# A minibinder against a DUF2147 protein, side chain by side chain

The surface this binder covers consists mostly of strands and loops, with exposed hydrophobic side chains and several glycines lying among charged and polar groups. It belongs to a DUF2147 domain-containing protein from Sphingomonadales. The binder, a helical miniprotein of 88 residues, meets it with an N-terminal loop, helices 1 and 2, and part of helix 4.

Target sequence: MTLARITIALTLLFTASTSTATAAGNKSQGVWKNPSGSVHVRAEPCGKFMCGVVVWANDKAIADAKKGSNKPLVGSSLFRDFKVVKDGVWRGRVFVPDIGKTFSGTITVLDENRLEGKGCLLGGIGCRSQIWTRISA

Starting binder sequence: QAGLWSPADVKRAFDQILEKLARDPLTRRDLERLMDYLEAFFGPDSEVVREARAALADGSDGAFARMRDRLRVAFRELRREFVRRYLN

Here is the predicted structure of the unmutated complex.
């Protein structure tokens, strides 16, 4: 007497999980280098803001930053709590490591590969700006 | 240089501020925009910052004229110390 065994065929389901990263929806995000290429900053979300963290710096930039701060330059936050004020424009705080001070600043994404960082000390007086270039998304 | 400004850029901004304060009256908008700078260099509890807030609260032309004269002295001293500390 042989009991019939029910064999359940196990179907292997191949699931292709495509995770759509929403980082491409914020054109300020990615890694940017300053004009001299001495510092690389990753612009990324920080809560409901955008922040920028130093991910790499050359030896001269590290040495110059020590003149103004006792904190390591790599891993420090240069762009702080930037909020969108209109399409392609953010306002927040900029840390300047070489003098250890933080100022109001504006970030403008000019196109896919160019970012203008601007800070002014007195209304339209004492303004400085730099064009940062994209290294990666 | 690690950020948006070098020490030389900041010195140039001091020169521009001192030139403006020598040439023009101090406006409410000027002082409001300057507050972040005053707090960063002198501290949020400094005498200069307290005087600036008092001038904004007073709002009279006389208060802004006195504050302008105060700022000319303060920024001249700050520029001298800044050059000594960061541009040697």
């Amino acid at each position: 007497m042989t009991l019939a065994r029910i064999t359940i065929a196990l179907t292997l389901l191949f699931t292709a999980s495509t995770s759509t990263a929403t980082a491409a929806g914020n054109k300020s995000q990615g890694v940017w280098k300053n004009p001299s290429g001495s510092v690389h900053v990753r612009a990324e979300p920080c809560g409901k803001f955008m922040c920028g963290v130093v991910v790499w710096a050359n030896d001269k930039a590290i040495a110059d930053a020590k003149k103004g701060s006792n904190k390591p330059l790599v891993g420090s936050s240069l762009f702080r709590d930037f909020k969108v004020v209109k399409d392609g424009v953010w306002r927040g705080r900029v840390f300047v490591p070489d003098i250890g001070k933080t100022f109001s600043g504006t970030i403008t994404v000019l196109d896919e590969n160019r970012l203008e960082g601007k800070g002014c000390l007195l209304g339209g007086i004492g303004c400085r700006s730099q064009i940062w270039t994209r290294i990666s998304a | 240089q690690a950020g948006l400004w070098s020490p030389a850029d900041v010195k140039r901004a001091f020169d521009q501020i001192l030139e403006k304060l020598a040439r023009d009256p101090l406006t409410r908008r000027d002082l409001e925009r300057l507050m972040d700078y005053l707090e960063a260099f002198f501290g949020p509890d400094s005498e200069v910052v307290r005087e600036a807030r008092a001038a904004l609260a007073d709002g009279s032309d006389g208060a802004f004229a006195r504050m302008r004269d105060r700022l000319r002295v303060a920024f001249r001293e700050l520029r001298r110390e800044f050059v000594r500390r960061y541009l040697n």

All structures and changes in binding described here are predictions, not measurements. Each mutant is built from and compared with the reference, meaning the best design up to that point. Mutations are always in the binder.

## Around the target's leucine loop

In the starting design, Ile17 of binder helix 1 rests against Leu121 and Leu122, neighbors in a target loop. The mutant I17L comes out ahead in the prediction and becomes the reference. Leu17 keeps target Leu122 and trades Leu121 for Ile125, while binder Val10 picks up Leu121 and Trp5 gains a hydrogen bond to the backbone of target Gly126. A side chain without isoleucine's β-branch may sit more comfortably in the helix and reach this loop better.

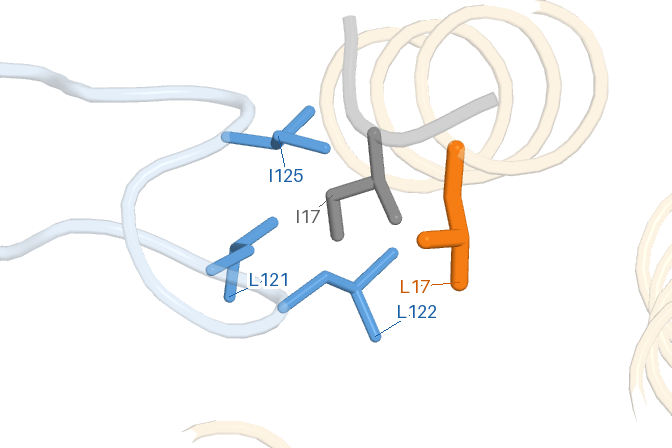
Close-up of I17L, with the old side chain in gray, the new one in orange, and target Leu121, Leu122 and Ile125 in blue. Each close-up shows one of several predicted models, with close polar atoms joined by dashes; the text counts only contacts that most of the models share.

L4N puts a small amide in the binder's N-terminal loop, where Leu4 lies against target Arg128, Ser129 and Gln130 and hydrogen-bonds to Arg128 through its backbone. This mutant ranks worse. Its placement on the target is too uncertain to describe new contacts, though a loss of nonpolar surface is a plausible cause.

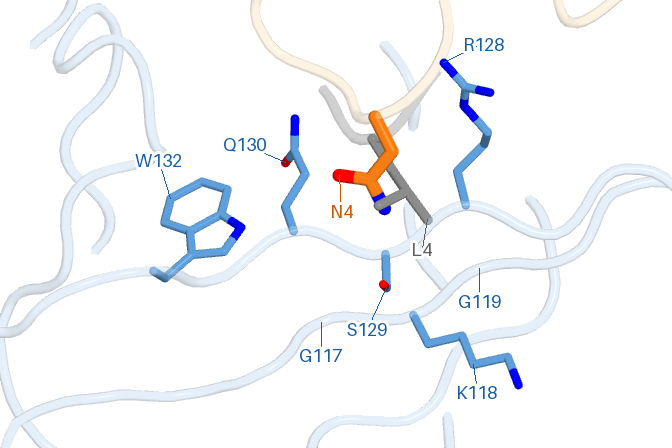
L4N beside target Lys118, Arg128, Ser129 and Gln130.

Tyr37 of binder helix 2 touches target Phe103, Leu121, Leu122 and Gly123 and hydrogen-bonds to the backbone of Cys120. Y37F removes its hydroxyl. Predicted affinity is about the same, so the reference keeps tyrosine. The phenyl ring still meets target Phe103, Leu121 and Leu122, suggesting that the hydrogen bond adds little. Such bonds often just replace ones made with water.

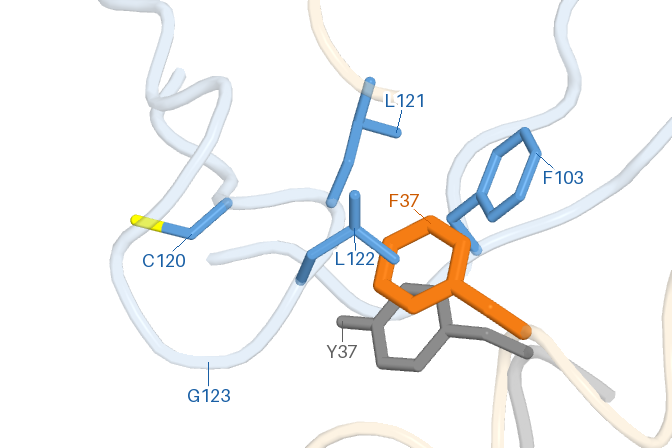
Y37F with target Phe103 and the stretch from Cys120 to Gly123.

F14V shrinks Phe14 of binder helix 1, which leans on target Leu122. The ranking hardly moves, and Phe14 stays. Valine only grazes Leu122. Binder Leu17 and Tyr37 also cover that leucine, which may make the ring at position 14 dispensable.

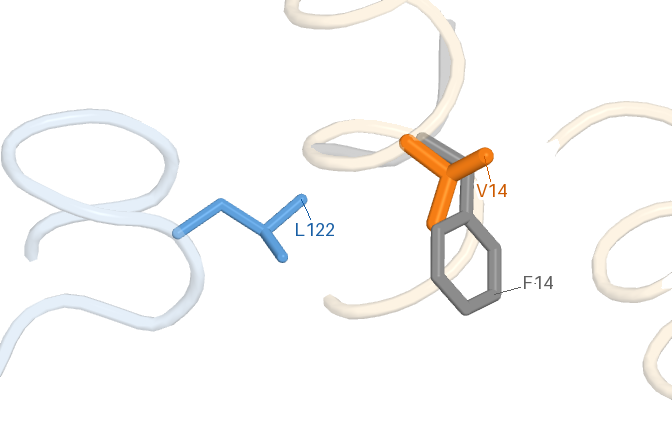
F14V next to target Leu122.

## The binder's N-terminal loop and the start of helix 1

Binder Asp9 lies against target Arg128 and forms a salt bridge with it. D9Y, which swaps the charge for an aromatic ring, is predicted to bind more weakly. Tyrosine contacts target Leu121 and Gly126 and hydrogen-bonds to the backbone of Gly126 and Cys127. The salt bridge is gone, however, and binder Leu4 loses its packing against target Arg128 and Ser129. The new contacts apparently fail to repay what is lost around the arginine.

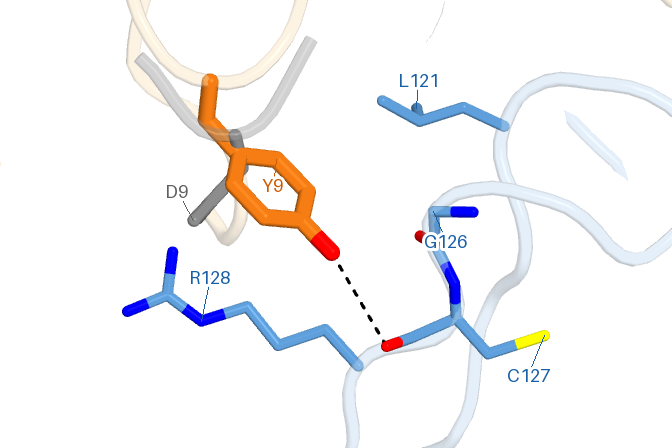
D9Y among target Leu121, Gly126, Cys127 and Arg128.

A2W greatly enlarges binder Ala2, which touches target Leu73 and Pro97 and hydrogen-bonds through its backbone to Asp98. The result is a poorer predicted binder. Tryptophan reaches target Val39, Leu78, Pro97 and Asp98, with hydrogen bonds to Asn34 and Asp98, but binder Leu4 loses both its packing and its backbone bond with target Arg128. Making room for the ring probably pulls the rest of the loop out of position.

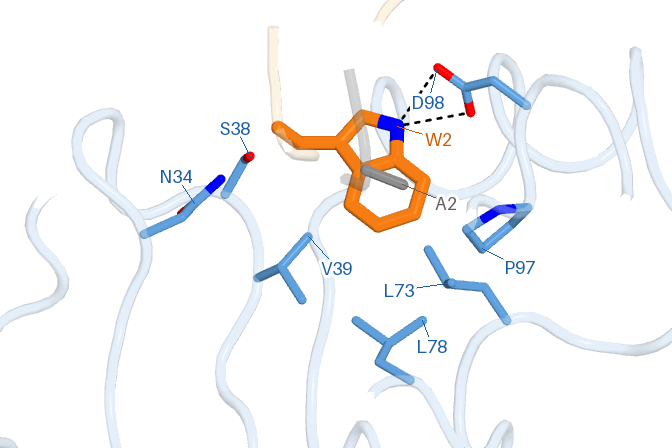
A2W with target Asn34, Val39, Leu73, Leu78, Pro97 and Asp98.

L4T places a short, β-branched, polar residue where binder Leu4 runs along target Arg128, Ser129 and Gln130. It comes out behind in the prediction. Threonine engages only Gln130, to which its backbone hydrogen bond also shifts, and binder Trp5 loses its bond to target Gly126. Taken with the asparagine mutant, this suggests that short polar side chains cover too little of the strand.

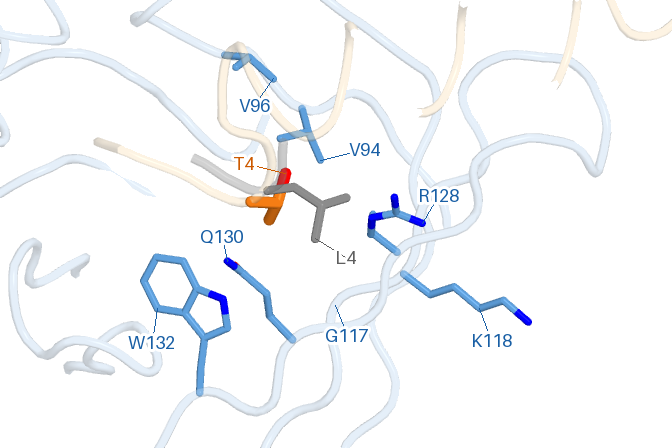
L4T near target Val94, Lys118, Arg128 and Gln130.

## Target Phe103 and the binder's N-terminus

On binder helix 2, Ala40 makes a backbone hydrogen bond to target Lys101. A40V adds a pair of methyl groups. Predicted affinity is higher, and the mutation joins I17L in the reference. Valine nestles against target Lys101 and Phe103, probably filling space that alanine leaves open. Although lysine ends in a charge, its hydrocarbon stem is a useful partner for a nonpolar side chain.

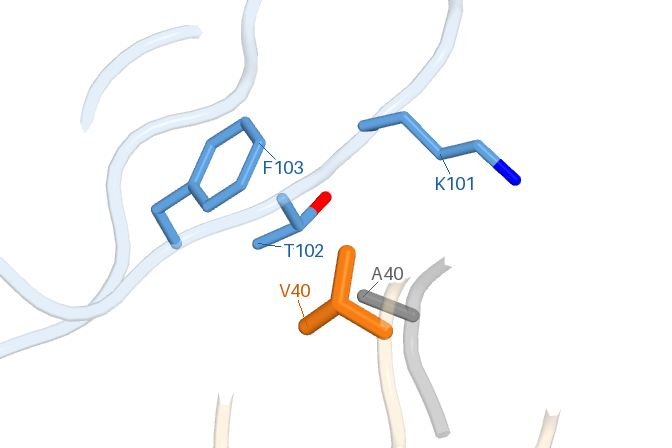
A40V facing target Lys101, Thr102 and Phe103.

Binder Trp5 contacts target Val96, Phe103, Gly119, Cys120, Leu121 and Arg128, and donates a hydrogen bond to the backbone of Gly126. W5F ranks level with the reference and is not kept. Phenylalanine touches the same patch but cannot make that bond, so aromatic packing seems to be the main contribution here.

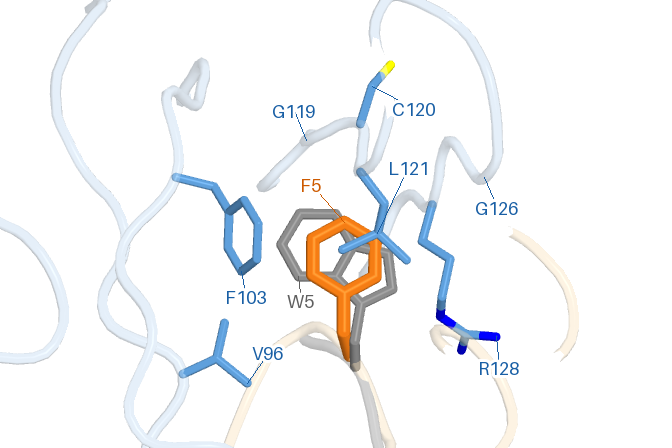
W5F surrounded by target Val96, Phe103, Leu121, Gly126 and Arg128.

Q1S shortens the binder's first residue, whose backbone hydrogen-bonds to target Ser38 and Asp64. The mutant is predicted to bind more tightly and becomes the reference. Serine makes the same backbone bonds, so its own contacts do not explain the gain. The binder may settle a little differently: its Leu4 now meets target Lys118 and its Pro7 meets target Asp98, although its Ala2 loses a backbone bond to that aspartate.

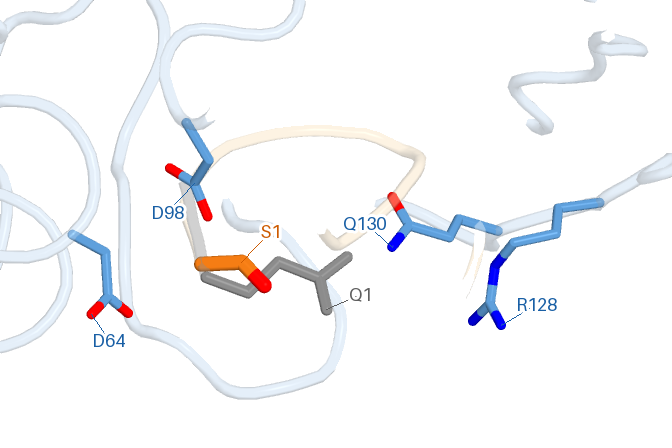
Q1S with target Asp64, Asp98, Arg128 and Gln130.

## Along the target from Gly119 to Gly126

L17F puts a ring in place of binder Leu17, which spans target Leu122 and Ile125. Predicted binding is essentially unchanged, and leucine remains. Phenylalanine has the same partners. Both residues lack a β-branch and reach Ile125, which may be why they perform alike, with the extra bulk adding nothing evident.

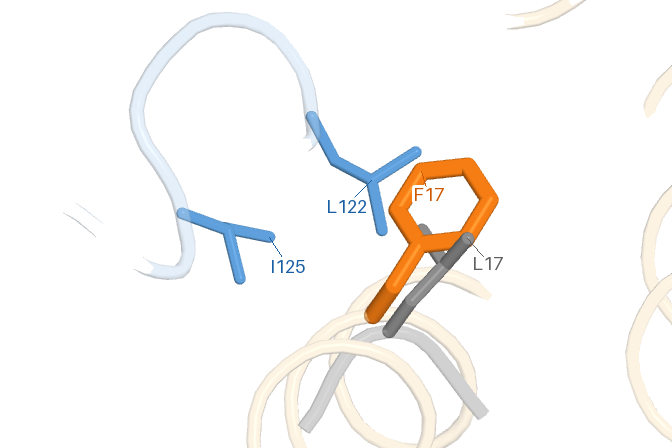
L17F beside target Leu122 and Ile125.

One turn earlier on helix 1, binder Ala13 touches target Leu121. With A13I, the design ranks far worse. Isoleucine adds contacts with target Leu122 and Gly126, but binder Leu4 loses its hold on target Arg128, and binder Arg12 comes close to that same positive charge. The likely explanation is that the larger side chain acts as a wedge in a tight gap, gaining local contact while disturbing the wider interface.

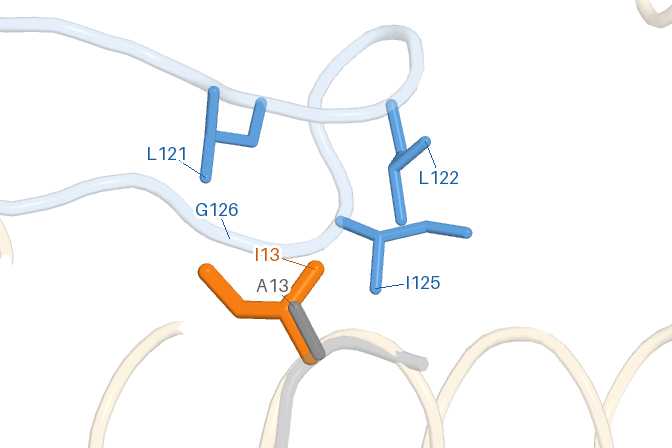
A13I with target Leu121, Leu122, Ile125 and Gly126.

W5F appears again, now in the reference carrying Ser1, where binder Trp5 still occupies the patch around target Val96, Phe103 and Leu121 and bonds to Gly126. Once more predicted affinity holds steady, and tryptophan stays. The smaller ring preserves the packing without the hydrogen bond. Binder Tyr37 also loses its bond to target Cys120, a further sign that neither bond matters much.

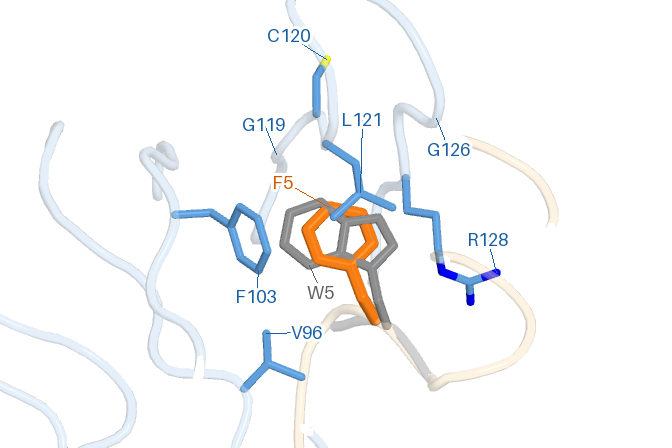
W5F amid target Val96, Phe103, Gly119, Cys120, Leu121 and Arg128.

Y37G removes the whole side chain of binder Tyr37, which contacts target Phe103 and Cys120 through Gly123 and bonds to the Cys120 backbone. This mutant is a better predicted binder and takes over as the reference. Glycine scarcely reaches target Leu121 and Leu122, so its own contacts cannot account for the result. Elsewhere, binder Asp36 gains a hydrogen bond to target Ser104, and binder Ala2 gains contact with target Ala61 and a backbone bond to Asp98. Perhaps a ring at position 37, whether tyrosine or phenylalanine, keeps the binder from seating fully.

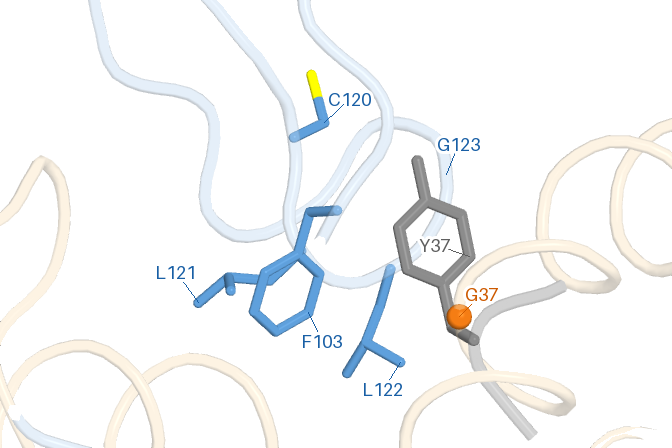
Y37G opposite target Phe103, Cys120, Leu121, Leu122 and Gly123.

G37A adds a methyl group to binder Gly37, which only brushes target Leu121 and Leu122. The two designs rank about equally, and glycine is retained. Alanine makes firmer contact with Leu122, but the contacts just gained by binder Ala2 and Asp36 disappear, so those are unlikely to be the whole reason for glycine's advantage over tyrosine. Small size is the more consistent explanation.

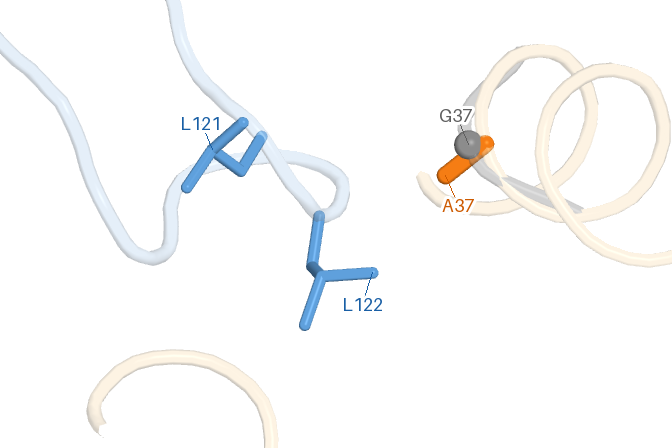
G37A next to target Leu121 and Leu122.

A13T brings a hydroxyl and a β-branch to binder position 13, where alanine meets target Leu121. There is no clear change in predicted affinity, and Ala13 stays. Threonine touches target Leu121, Leu122, Ile125 and Gly126, while binder Leu4 keeps its grip on target Arg128. Because threonine and isoleucine are both β-branched, isoleucine's penalty more probably comes from its greater bulk.

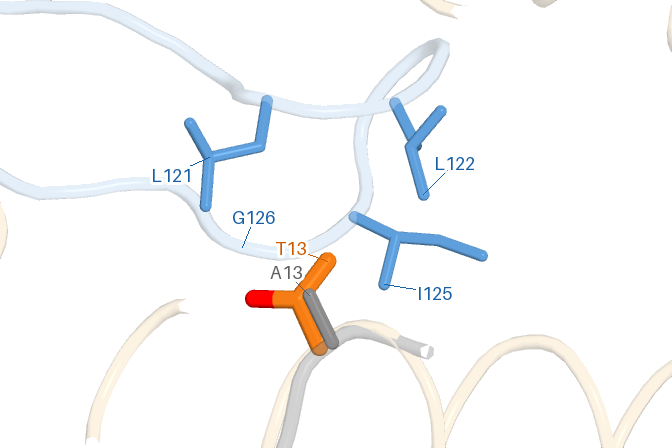
A13T among target Leu121, Leu122, Ile125 and Gly126.

## The target's strands

Binder Val40 sits against target Lys101 and Phe103. V40W replaces it with the largest side chain, and predicted affinity is far lower. Tryptophan leaves both partners for target Arg93. The disturbance reaches the binder's N-terminal loop, where Leu4 loses packing with target Lys118 and Arg128, and binder Arg12 again approaches target Arg128. The space at position 40 seems big enough to reward valine over alanine but too small for an indole.

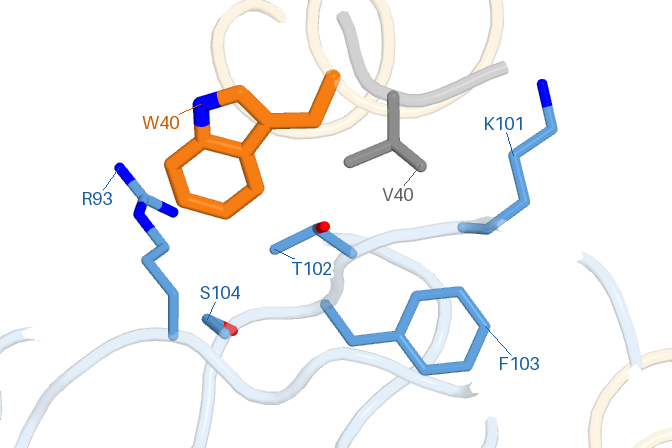
V40W with target Arg93, Lys101, Phe103 and Ser104.

D36E lengthens binder Asp36, which forms a salt bridge with target Arg93 and a hydrogen bond with Ser104. The mutant comes out neither ahead nor behind in the prediction, leaving aspartate in place. Glutamate preserves both interactions, and also lies against Ser104 and bonds to its backbone. Either acid appears able to reach the flexible arginine.

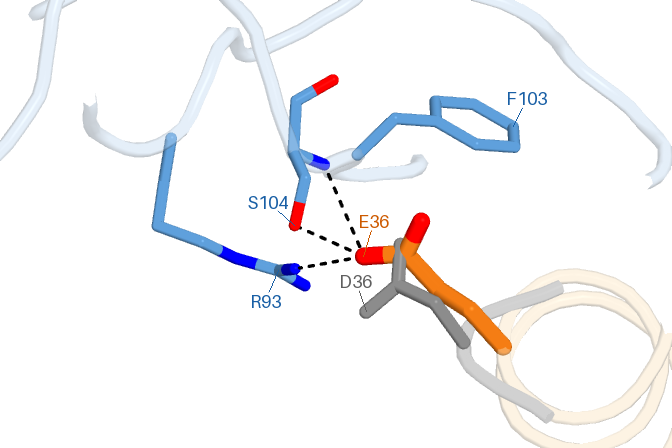
D36E near target Arg93, Phe103 and Ser104.

L4Y introduces a phenol ring where binder Leu4 contacts target Lys118, Arg128 and Gln130 and bonds through its backbone to Arg128. It ranks on a par with the reference and is not carried forward. Tyrosine keeps that bond, lies against target Gly117, Arg128 and Gln130, and hydrogen-bonds to the backbone of those residues and Lys118. Unlike asparagine and threonine, it offers a broad nonpolar surface, which may be what lets it stand in for leucine.

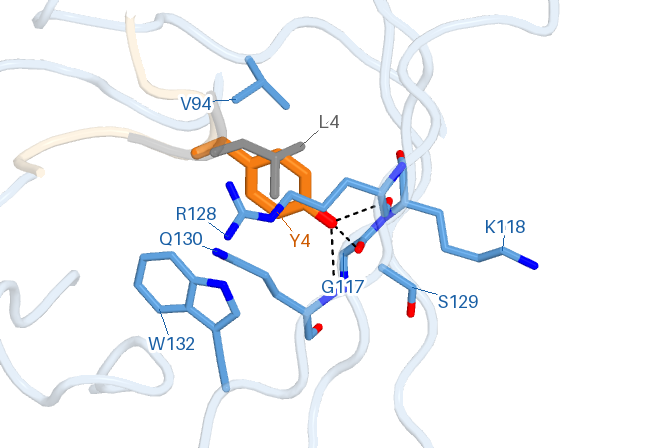
L4Y beside target Gly117, Lys118, Arg128 and Gln130.

## The interface as a whole

The best design in the series is Q1S+I17L+Y37G+A40V. It ranks far better than the starting design, and its interface is predicted with confidence.

Final binder sequence: SAGLWSPADVKRAFDQLLEKLARDPLTRRDLERLMDGLEVFFGPDSEVVREARAALADGSDGAFARMRDRLRVAFRELRREFVRRYLN

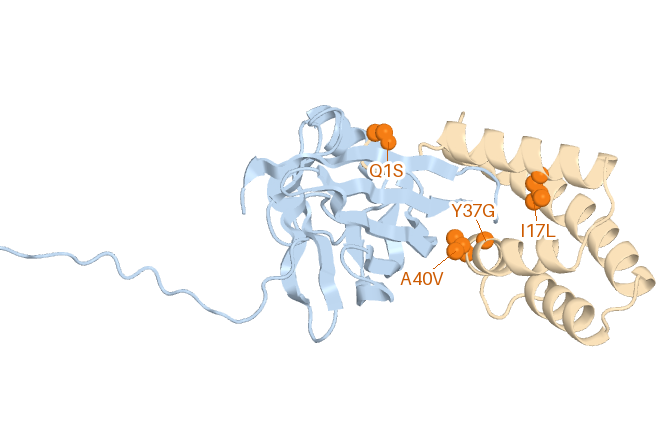
The whole final complex, with the target in pale blue, the binder in pale orange, and side chains that differ from the start as orange spheres.

In the binder's N-terminal loop, the predictions favor small residues at positions 1 and 2, followed by large, mostly nonpolar ones at 4 and 5. Leucine or tyrosine at 4 covers target Arg128 and Gln130, while tryptophan or phenylalanine at 5 occupies the patch around target Val96, Phe103 and Leu121.

On the helices, they favor leucine or phenylalanine at 17 against target Leu122 and Ile125, and a compact hydrophobic residue such as valine at 40 against target Lys101 and Phe103. Small side chains suit the positions facing target Leu121 and Leu122 at 13 (alanine or threonine) and 37 (glycine or alanine). Aspartate at 9 pairs with target Arg128, and either acid at 36 pairs with target Arg93. Binder Phe82 and Tyr86 cover target Ile99, though no mutant tests their importance.

The predictions disfavor short polar residues at 4, trading the acid at 9 for tyrosine, and excess bulk at 2, 37 and especially 13 and 40. A larger side chain can add contacts of its own and still lower predicted affinity, and in these models that pattern goes with the binder's N-terminal loop losing contact with target Arg128.